Biochemist: The target is a DUF2007 domain-containing protein from a Rikenellaceae bacterium: MKDTKMDSTSLIALARFDRAEQLAVARSILDNANIDSVVRNEYTATILPLGDNFAAELMVREEDAARASRLLRDFIKGI

The starting design is an antibody Fv, numbered sequentially along each chain: VH: DVQLQESGPSLVKPSQTLSLTCSVTGDSVSSGEWSWIRKFPGNRLEYMGYVLFNGGIYYNPSLKSRISITRDTSKNQYYLDLNSVTTEDTATYYCANLDGDYWGQGTLVTVSA VL: DIVLTQSPATLSVTPGNSVSLSCRASQSVDDELHWYQQKSHESPRLLIKYASTLESGIPSRFRGRGRGTRFRLSINSVETEDFGMYFCQQILHSPLTFGGGTKLEIK

How does it sit?

Structural biologist: Every structure and binding outcome here is a computer prediction, not a measurement. The Fv covers a helical stretch of the target, E62 to K77, and a strand, I12 to A15. Heavy-chain E33 and D99 form salt bridges with target R73, and light-chain E32 with target R67 and R70. CDR-L3 lies along the helix, while CDR-H2 spans helix and strand.

Biochemist: How does the first trial, heavy-chain G56S, compare with the start?

Structural biologist: It probably outperforms it, and becomes the current lead. The CDR-H2 glycine only grazes target I12 and A13. Serine rests against I12 and hydrogen-bonds to the A13 backbone, suggesting that a small polar side chain suits this strand.

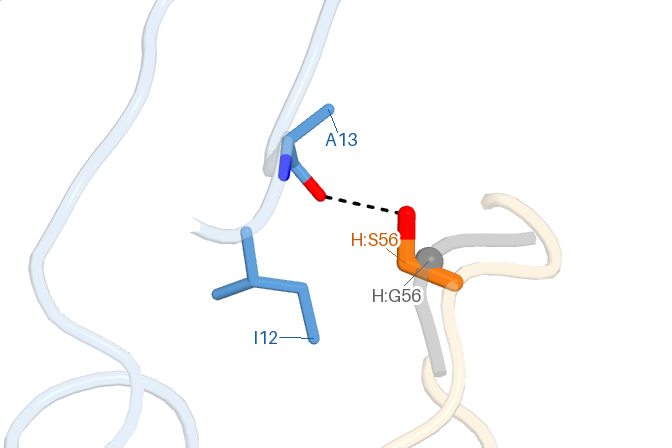
Heavy-chain G56S beside target I12 and A13, with the old side chain gray, the new one orange and target residues blue. These views use one predicted model apiece and draw its polar contacts as dashes; the discussion ignores those that don't recur across predictions.

Biochemist: Do heavy-chain S31W and Y58R with light-chain S94W hurt binding?

Structural biologist: Yes, predicted binding suffers badly. Heavy-chain W31 trades a backbone hydrogen bond to target K77 for packing against R73, I76 and K77, and heavy-chain R58 adds a salt bridge to target E62. But light-chain W94 loses serine's backbone hydrogen bond and packing with target E63, and heavy-chain S56 loses its strand contacts. No single substitution can be blamed from this trial.

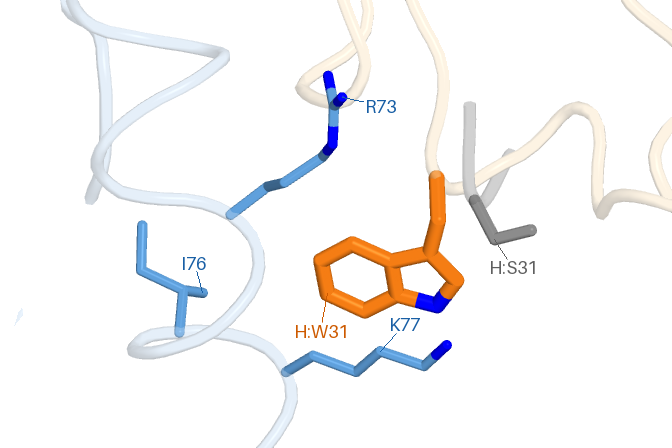
Heavy-chain S31W with target R73, I76 and K77.

Biochemist: What is the net effect of heavy-chain E33T, Y58P and L98Y?

Structural biologist: A large predicted loss, with no reliable placement of the Fv. The original residues contact target S69 and R73, E62, and A66, respectively. Removing a salt bridge, constraining the backbone with proline or crowding A66 with tyrosine could each contribute.

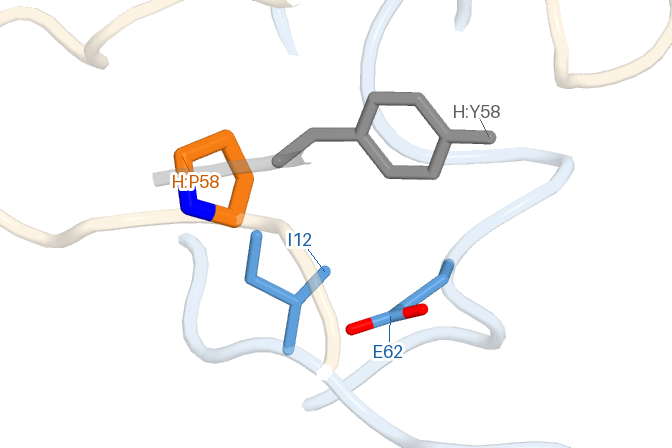
Heavy-chain Y58P laid onto the earlier design's pose, with target I12 and E62.

Biochemist: Would ordering heavy-chain N54R give me a better binder?

Structural biologist: No, an equivalent one is predicted, so the current lead stays. Asparagine hydrogen-bonds to the backbone of target A13 and L14, whereas arginine leans on A15. Those hydrogen bonds appear replaceable.

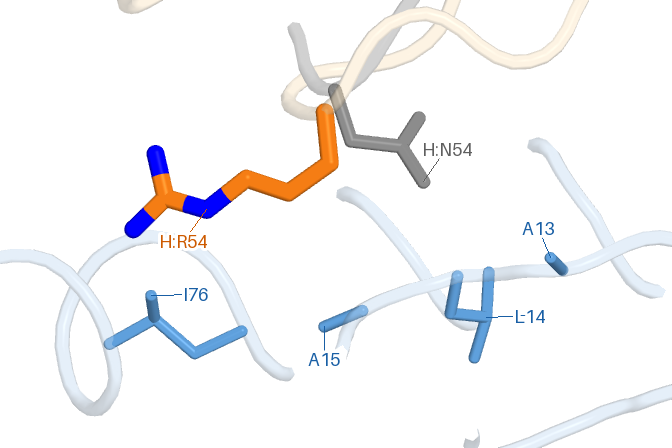
Heavy-chain N54R with target A13, L14, A15 and I76.

Biochemist: How does a variant with light-chain E55V and I91A compare?

Structural biologist: It probably outperforms the current lead, and both substitutions carry forward. Position 55, in CDR-L2, has no stable target contact either way. In CDR-L3, alanine gives up isoleucine's backbone hydrogen bond to target R70 and only brushes R67. Meanwhile, heavy-chain E33, L52 and F53 gain contacts with target R73, A65 and S69, respectively. The Fv may settle differently, but the local contacts don't explain the gain.

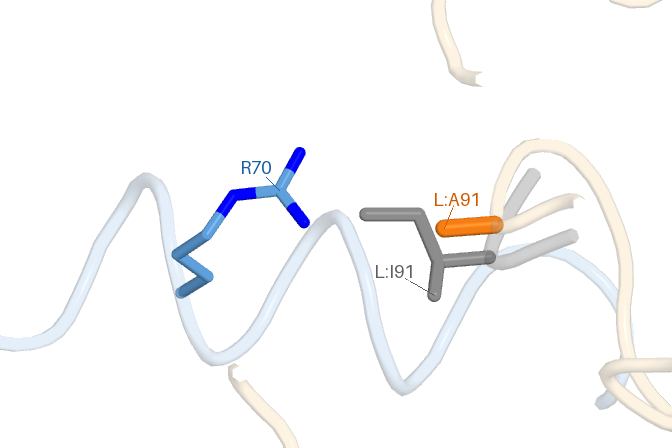
Light-chain I91A with target R70.

Biochemist: Do heavy-chain L52F and I57Q with light-chain L92V hurt?

Structural biologist: Yes, they hurt predicted binding. Phenylalanine adds target L14 and A66 to leucine's contacts with A65 and S69, while heavy-chain position 57 stays peripheral. However, heavy-chain Y50 loses its packing on target A66, and the shorter light-chain V92 scarcely reaches target R67. The larger ring may gain contacts at its neighbors' expense.

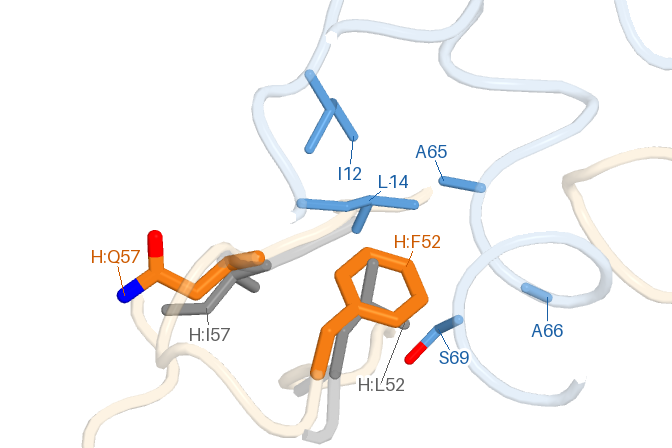
Heavy-chain L52F and I57Q with target I12, L14, A65, A66 and S69.

Biochemist: What is the net effect of heavy-chain F53K, N54M and Y58K?

Structural biologist: A large loss in computed binding, without a trustworthy pose. CDR-H2 gives up two rings that lie against the helix and an amide that bonds to the strand. Lysine at position 53 might also be repelled by target R73.

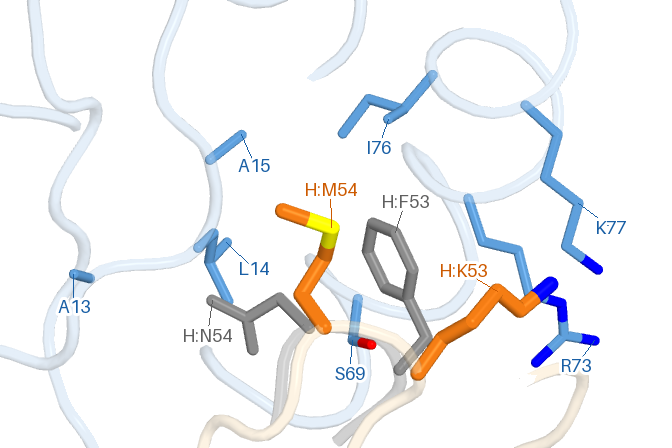
Heavy-chain N54M and F53K laid onto the earlier design's pose, with target residues including A13, L14, R73 and I76.

Biochemist: Would heavy-chain D99E with light-chain L92F be a better binder to order?

Structural biologist: No, it is predicted to be equivalent, and isn't kept. The longer CDR-H3 acid retains the salt bridge to target R73. Phenylalanine packs against target R67 as leucine does and adds a backbone hydrogen bond, but light-chain E32 loses its bridge to that arginine, perhaps an even trade.

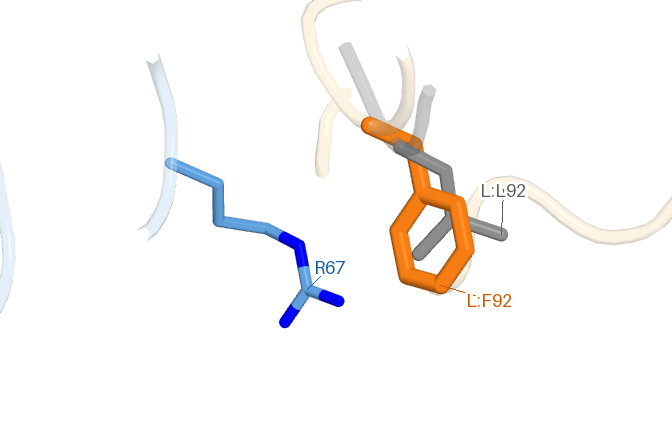
Light-chain L92F with target R67.

Biochemist: How does light-chain L92D with S94K fare?

Structural biologist: It probably underperforms the current lead by a wide margin. The original leucine lies against target R67, and the serine pairs backbone to backbone with target E63. The new charges look complementary, yet no dependable pose emerges. Close fit may matter more here than charge matching.

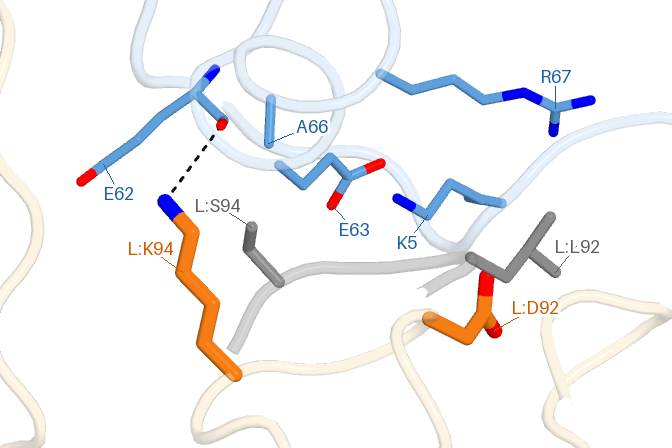
Light-chain S94K and L92D with target K5, E62, E63, A66 and R67.

Biochemist: Do light-chain A91I, H93K and L96M hurt binding?

Structural biologist: No, they are predicted to help, and this becomes the current lead. Restored isoleucine packs against target R70 and regains its backbone hydrogen bond. Lysine keeps histidine's packing on target E63 and adds salt bridges to E63 and D64. Methionine skims target A66 and R70, where leucine has no lasting contact. CDR-L3 seems to fit the helix better, though no substitution earns the credit alone.

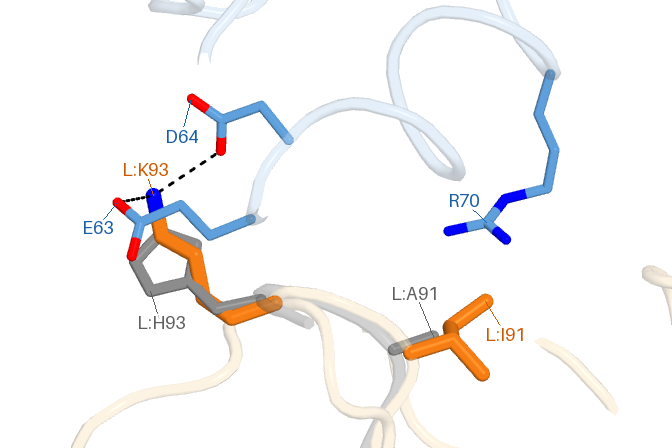
Light-chain H93K and A91I with target E63, D64 and R70.

Biochemist: What is the net effect of heavy-chain S31D, F53I and N54I?

Structural biologist: No net effect is predicted, so the current lead stands. Position 31 keeps its hydrogen bond to target K77, which uses the binder's backbone. Isoleucine at 53 retains target R73 but loses I76 and K77. Isoleucine at 54 swaps hydrogen bonds for packing along target A13 to R16, which may compensate.

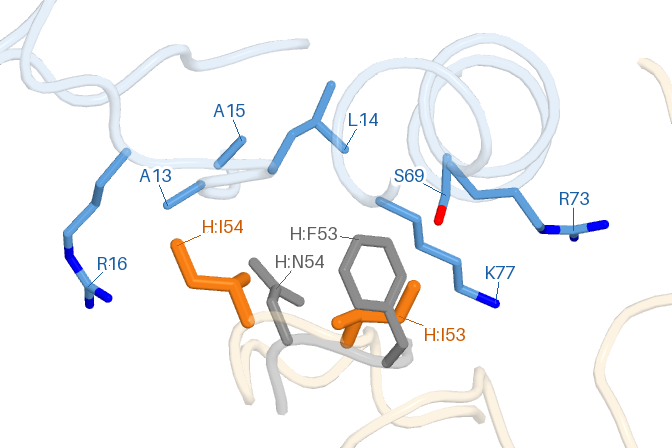
Heavy-chain N54I and F53I with target A13 to R16, S69, R73 and K77.

Biochemist: Would ordering heavy-chain Y58R alone give me a better binder?

Structural biologist: No, a far worse one, by prediction. Like tyrosine, arginine lies against target I12 and E62, and it even adds a salt bridge to E62. But heavy-chain Y50 and S56 lose their hydrogen bonds to the target backbone, and heavy-chain L98 loses its packing on target A66. The ring may position the surrounding interface in a way flexible arginine cannot.

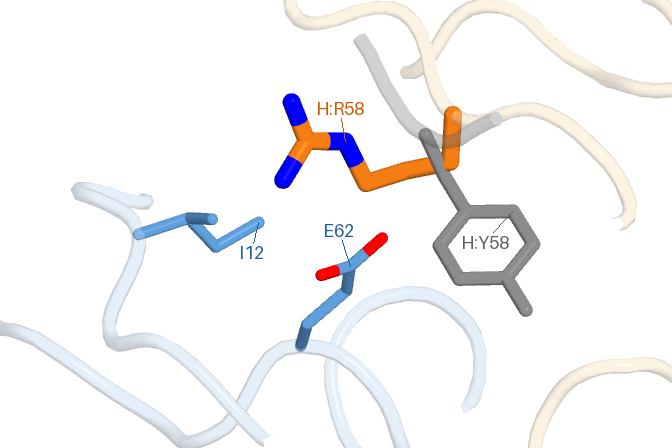
Heavy-chain Y58R with target I12 and E62.

Biochemist: How does heavy-chain L52A with light-chain E32D and I91T compare?

Structural biologist: It probably falls far below the current lead. Alanine hardly reaches target S69, where leucine packs, and aspartate loses glutamate's salt bridge to target R67. Threonine keeps the backbone bond to target R70 but replaces packing with another hydrogen bond. All three side chains shrink, so lost reach is a plausible cause.

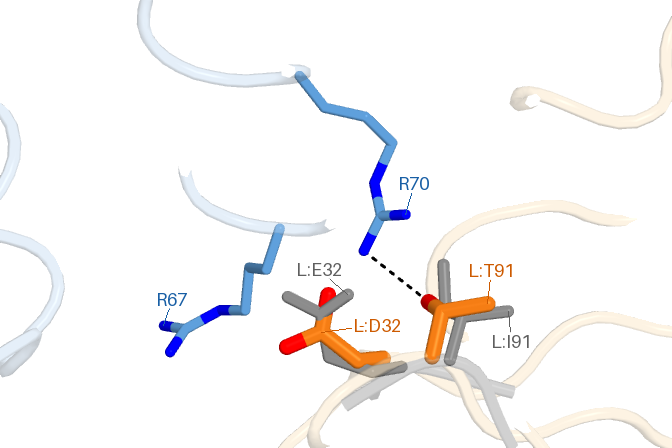
Light-chain I91T and E32D with target R67 and R70.

Biochemist: Do heavy-chain L52I and F53Q hurt?

Structural biologist: No, modelled binding is essentially unchanged, and neither is kept. Isoleucine holds target S69 and adds L14. Glutamine gives up the ring's packing on target R73, I76 and K77, so that ring seems dispensable, at least in this pairing.

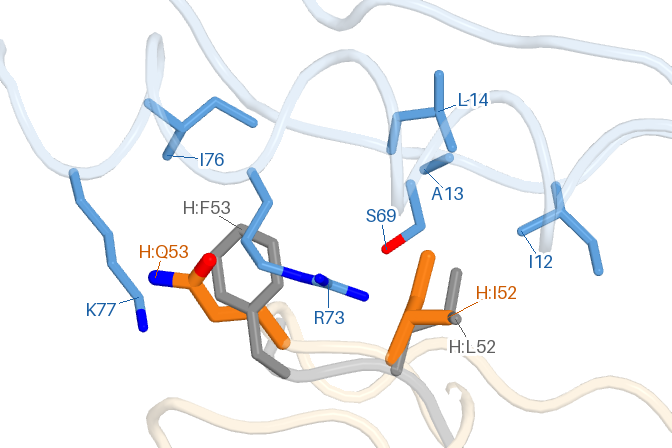
Heavy-chain L52I and F53Q with target residues including L14, S69, R73, I76 and K77.

Biochemist: What is the net effect of light-chain Y50N?

Structural biologist: None is predicted, so tyrosine stays. This CDR-L2 residue only grazes target R70, and asparagine makes no stable contact, so there is apparently little to lose.

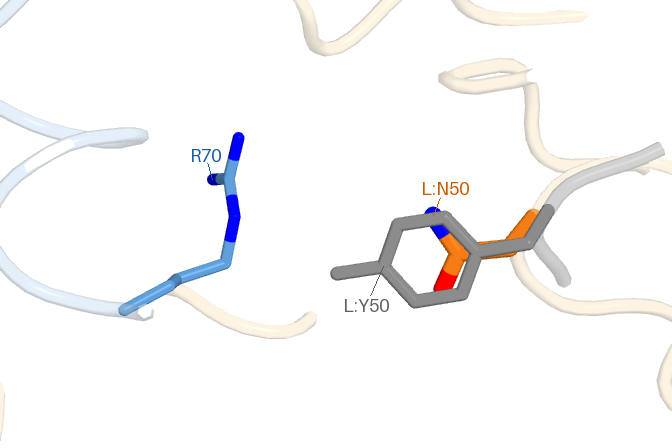
Light-chain Y50N with target R70.

Biochemist: Would light-chain K93S give me a better binder?

Structural biologist: No, an equivalent one is expected, and lysine stays. Serine loses the salt bridges to target E63 and D64 and merely brushes E63. That argues against those bridges being the source of the earlier gain.

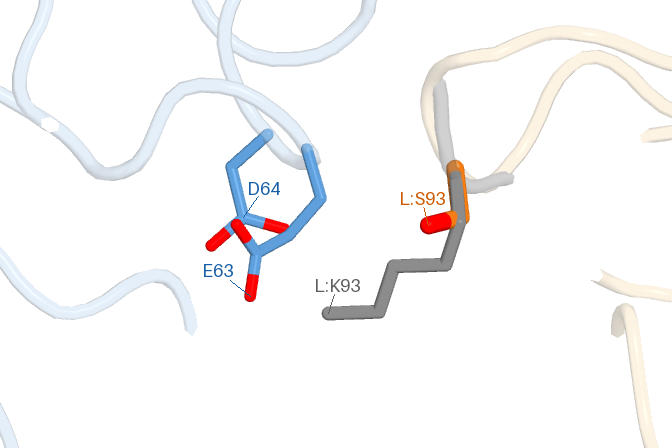
Light-chain K93S with target E63 and D64.

Biochemist: How does heavy-chain F53Y compare?

Structural biologist: It probably matches the current lead, which stays. The ring keeps target R73 but trades I76 and K77 for L14 and S69, and the hydroxyl bonds to the L14 backbone. Heavy-chain S31 loses its bond to target K77, possibly offsetting that.

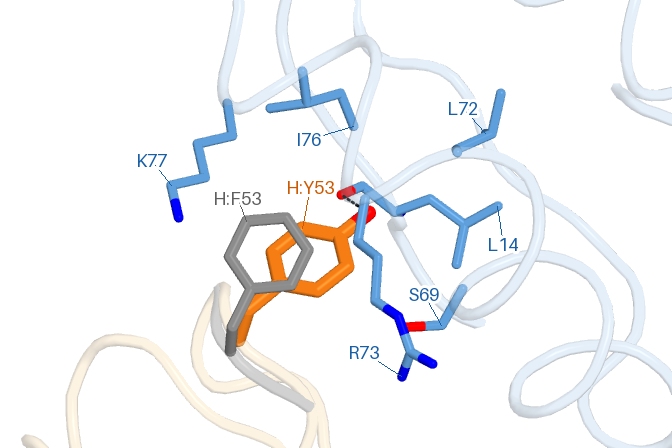
Heavy-chain F53Y with target L14, S69, L72, R73, I76 and K77.

Biochemist: Does light-chain K93R hurt binding?

Structural biologist: No, predicted binding is about the same, and lysine is retained. Arginine keeps the packing and salt bridge with target E63 but loses the bridge to D64, again suggesting a tolerant position.

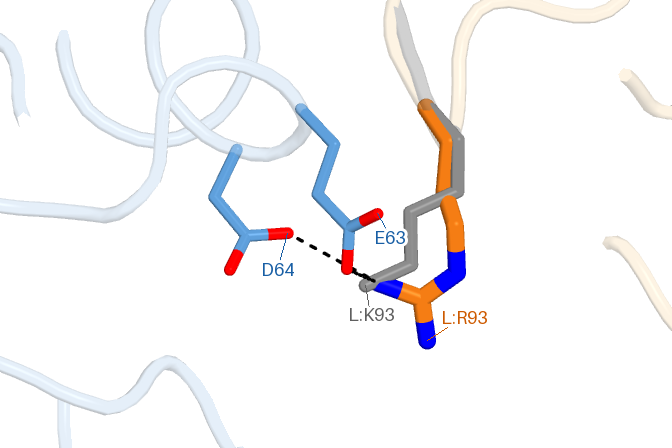
Light-chain K93R with target E63 and D64.

Biochemist: Which design is best overall?

Structural biologist: The one from the tenth trial, predicted to bind far better than the start. It carries heavy-chain G56S and light-chain E55V, H93K and L96M, with light-chain I91 restored: VH: DVQLQESGPSLVKPSQTLSLTCSVTGDSVSSGEWSWIRKFPGNRLEYMGYVLFNGSIYYNPSLKSRISITRDTSKNQYYLDLNSVTTEDTATYYCANLDGDYWGQGTLVTVSA VL: DIVLTQSPATLSVTPGNSVSLSCRASQSVDDELHWYQQKSHESPRLLIKYASTLVSGIPSRFRGRGRGTRFRLSINSVETEDFGMYFCQQILKSPMTFGGGTKLEIK

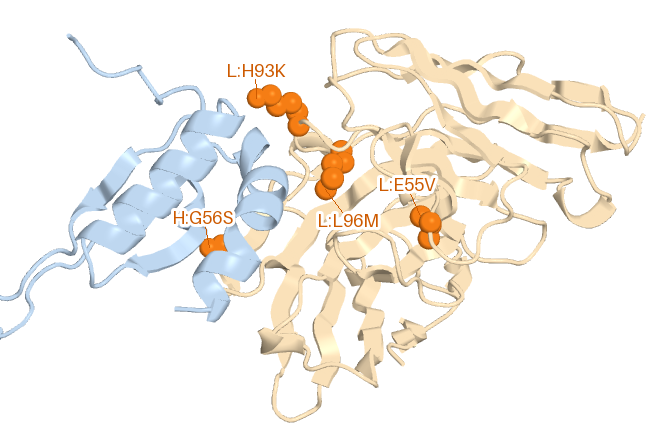
The final complex, with the target pale blue, the binder pale orange and side chains that differ from the start as orange spheres.

Biochemist: So what does this target want from a binder?

Structural biologist: The predictions most clearly favor two heavy-chain residues, each tested alone: a small hydrogen-bonding serine at 56, beside the target strand, and tyrosine at 58, against target I12 and E62.

Combined substitutions give less certain support to acids that reach the target's arginines, at heavy-chain 33 and 99 and light-chain 32. They also favor a medium aliphatic residue at heavy-chain 52, leucine or phenylalanine at light-chain 92, and a small serine at light-chain 94, whose backbone pairs with target E63. Heavy-chain 53 and 54 and light-chain 50 and 93 appear more forgiving.

The predictions disfavor replacing heavy-chain Y58, putting bulk at light-chain 94, or shortening several contacting side chains together. Nor do they reward salt bridges for their own sake: a new one can come with a large predicted loss when the surrounding contacts give way.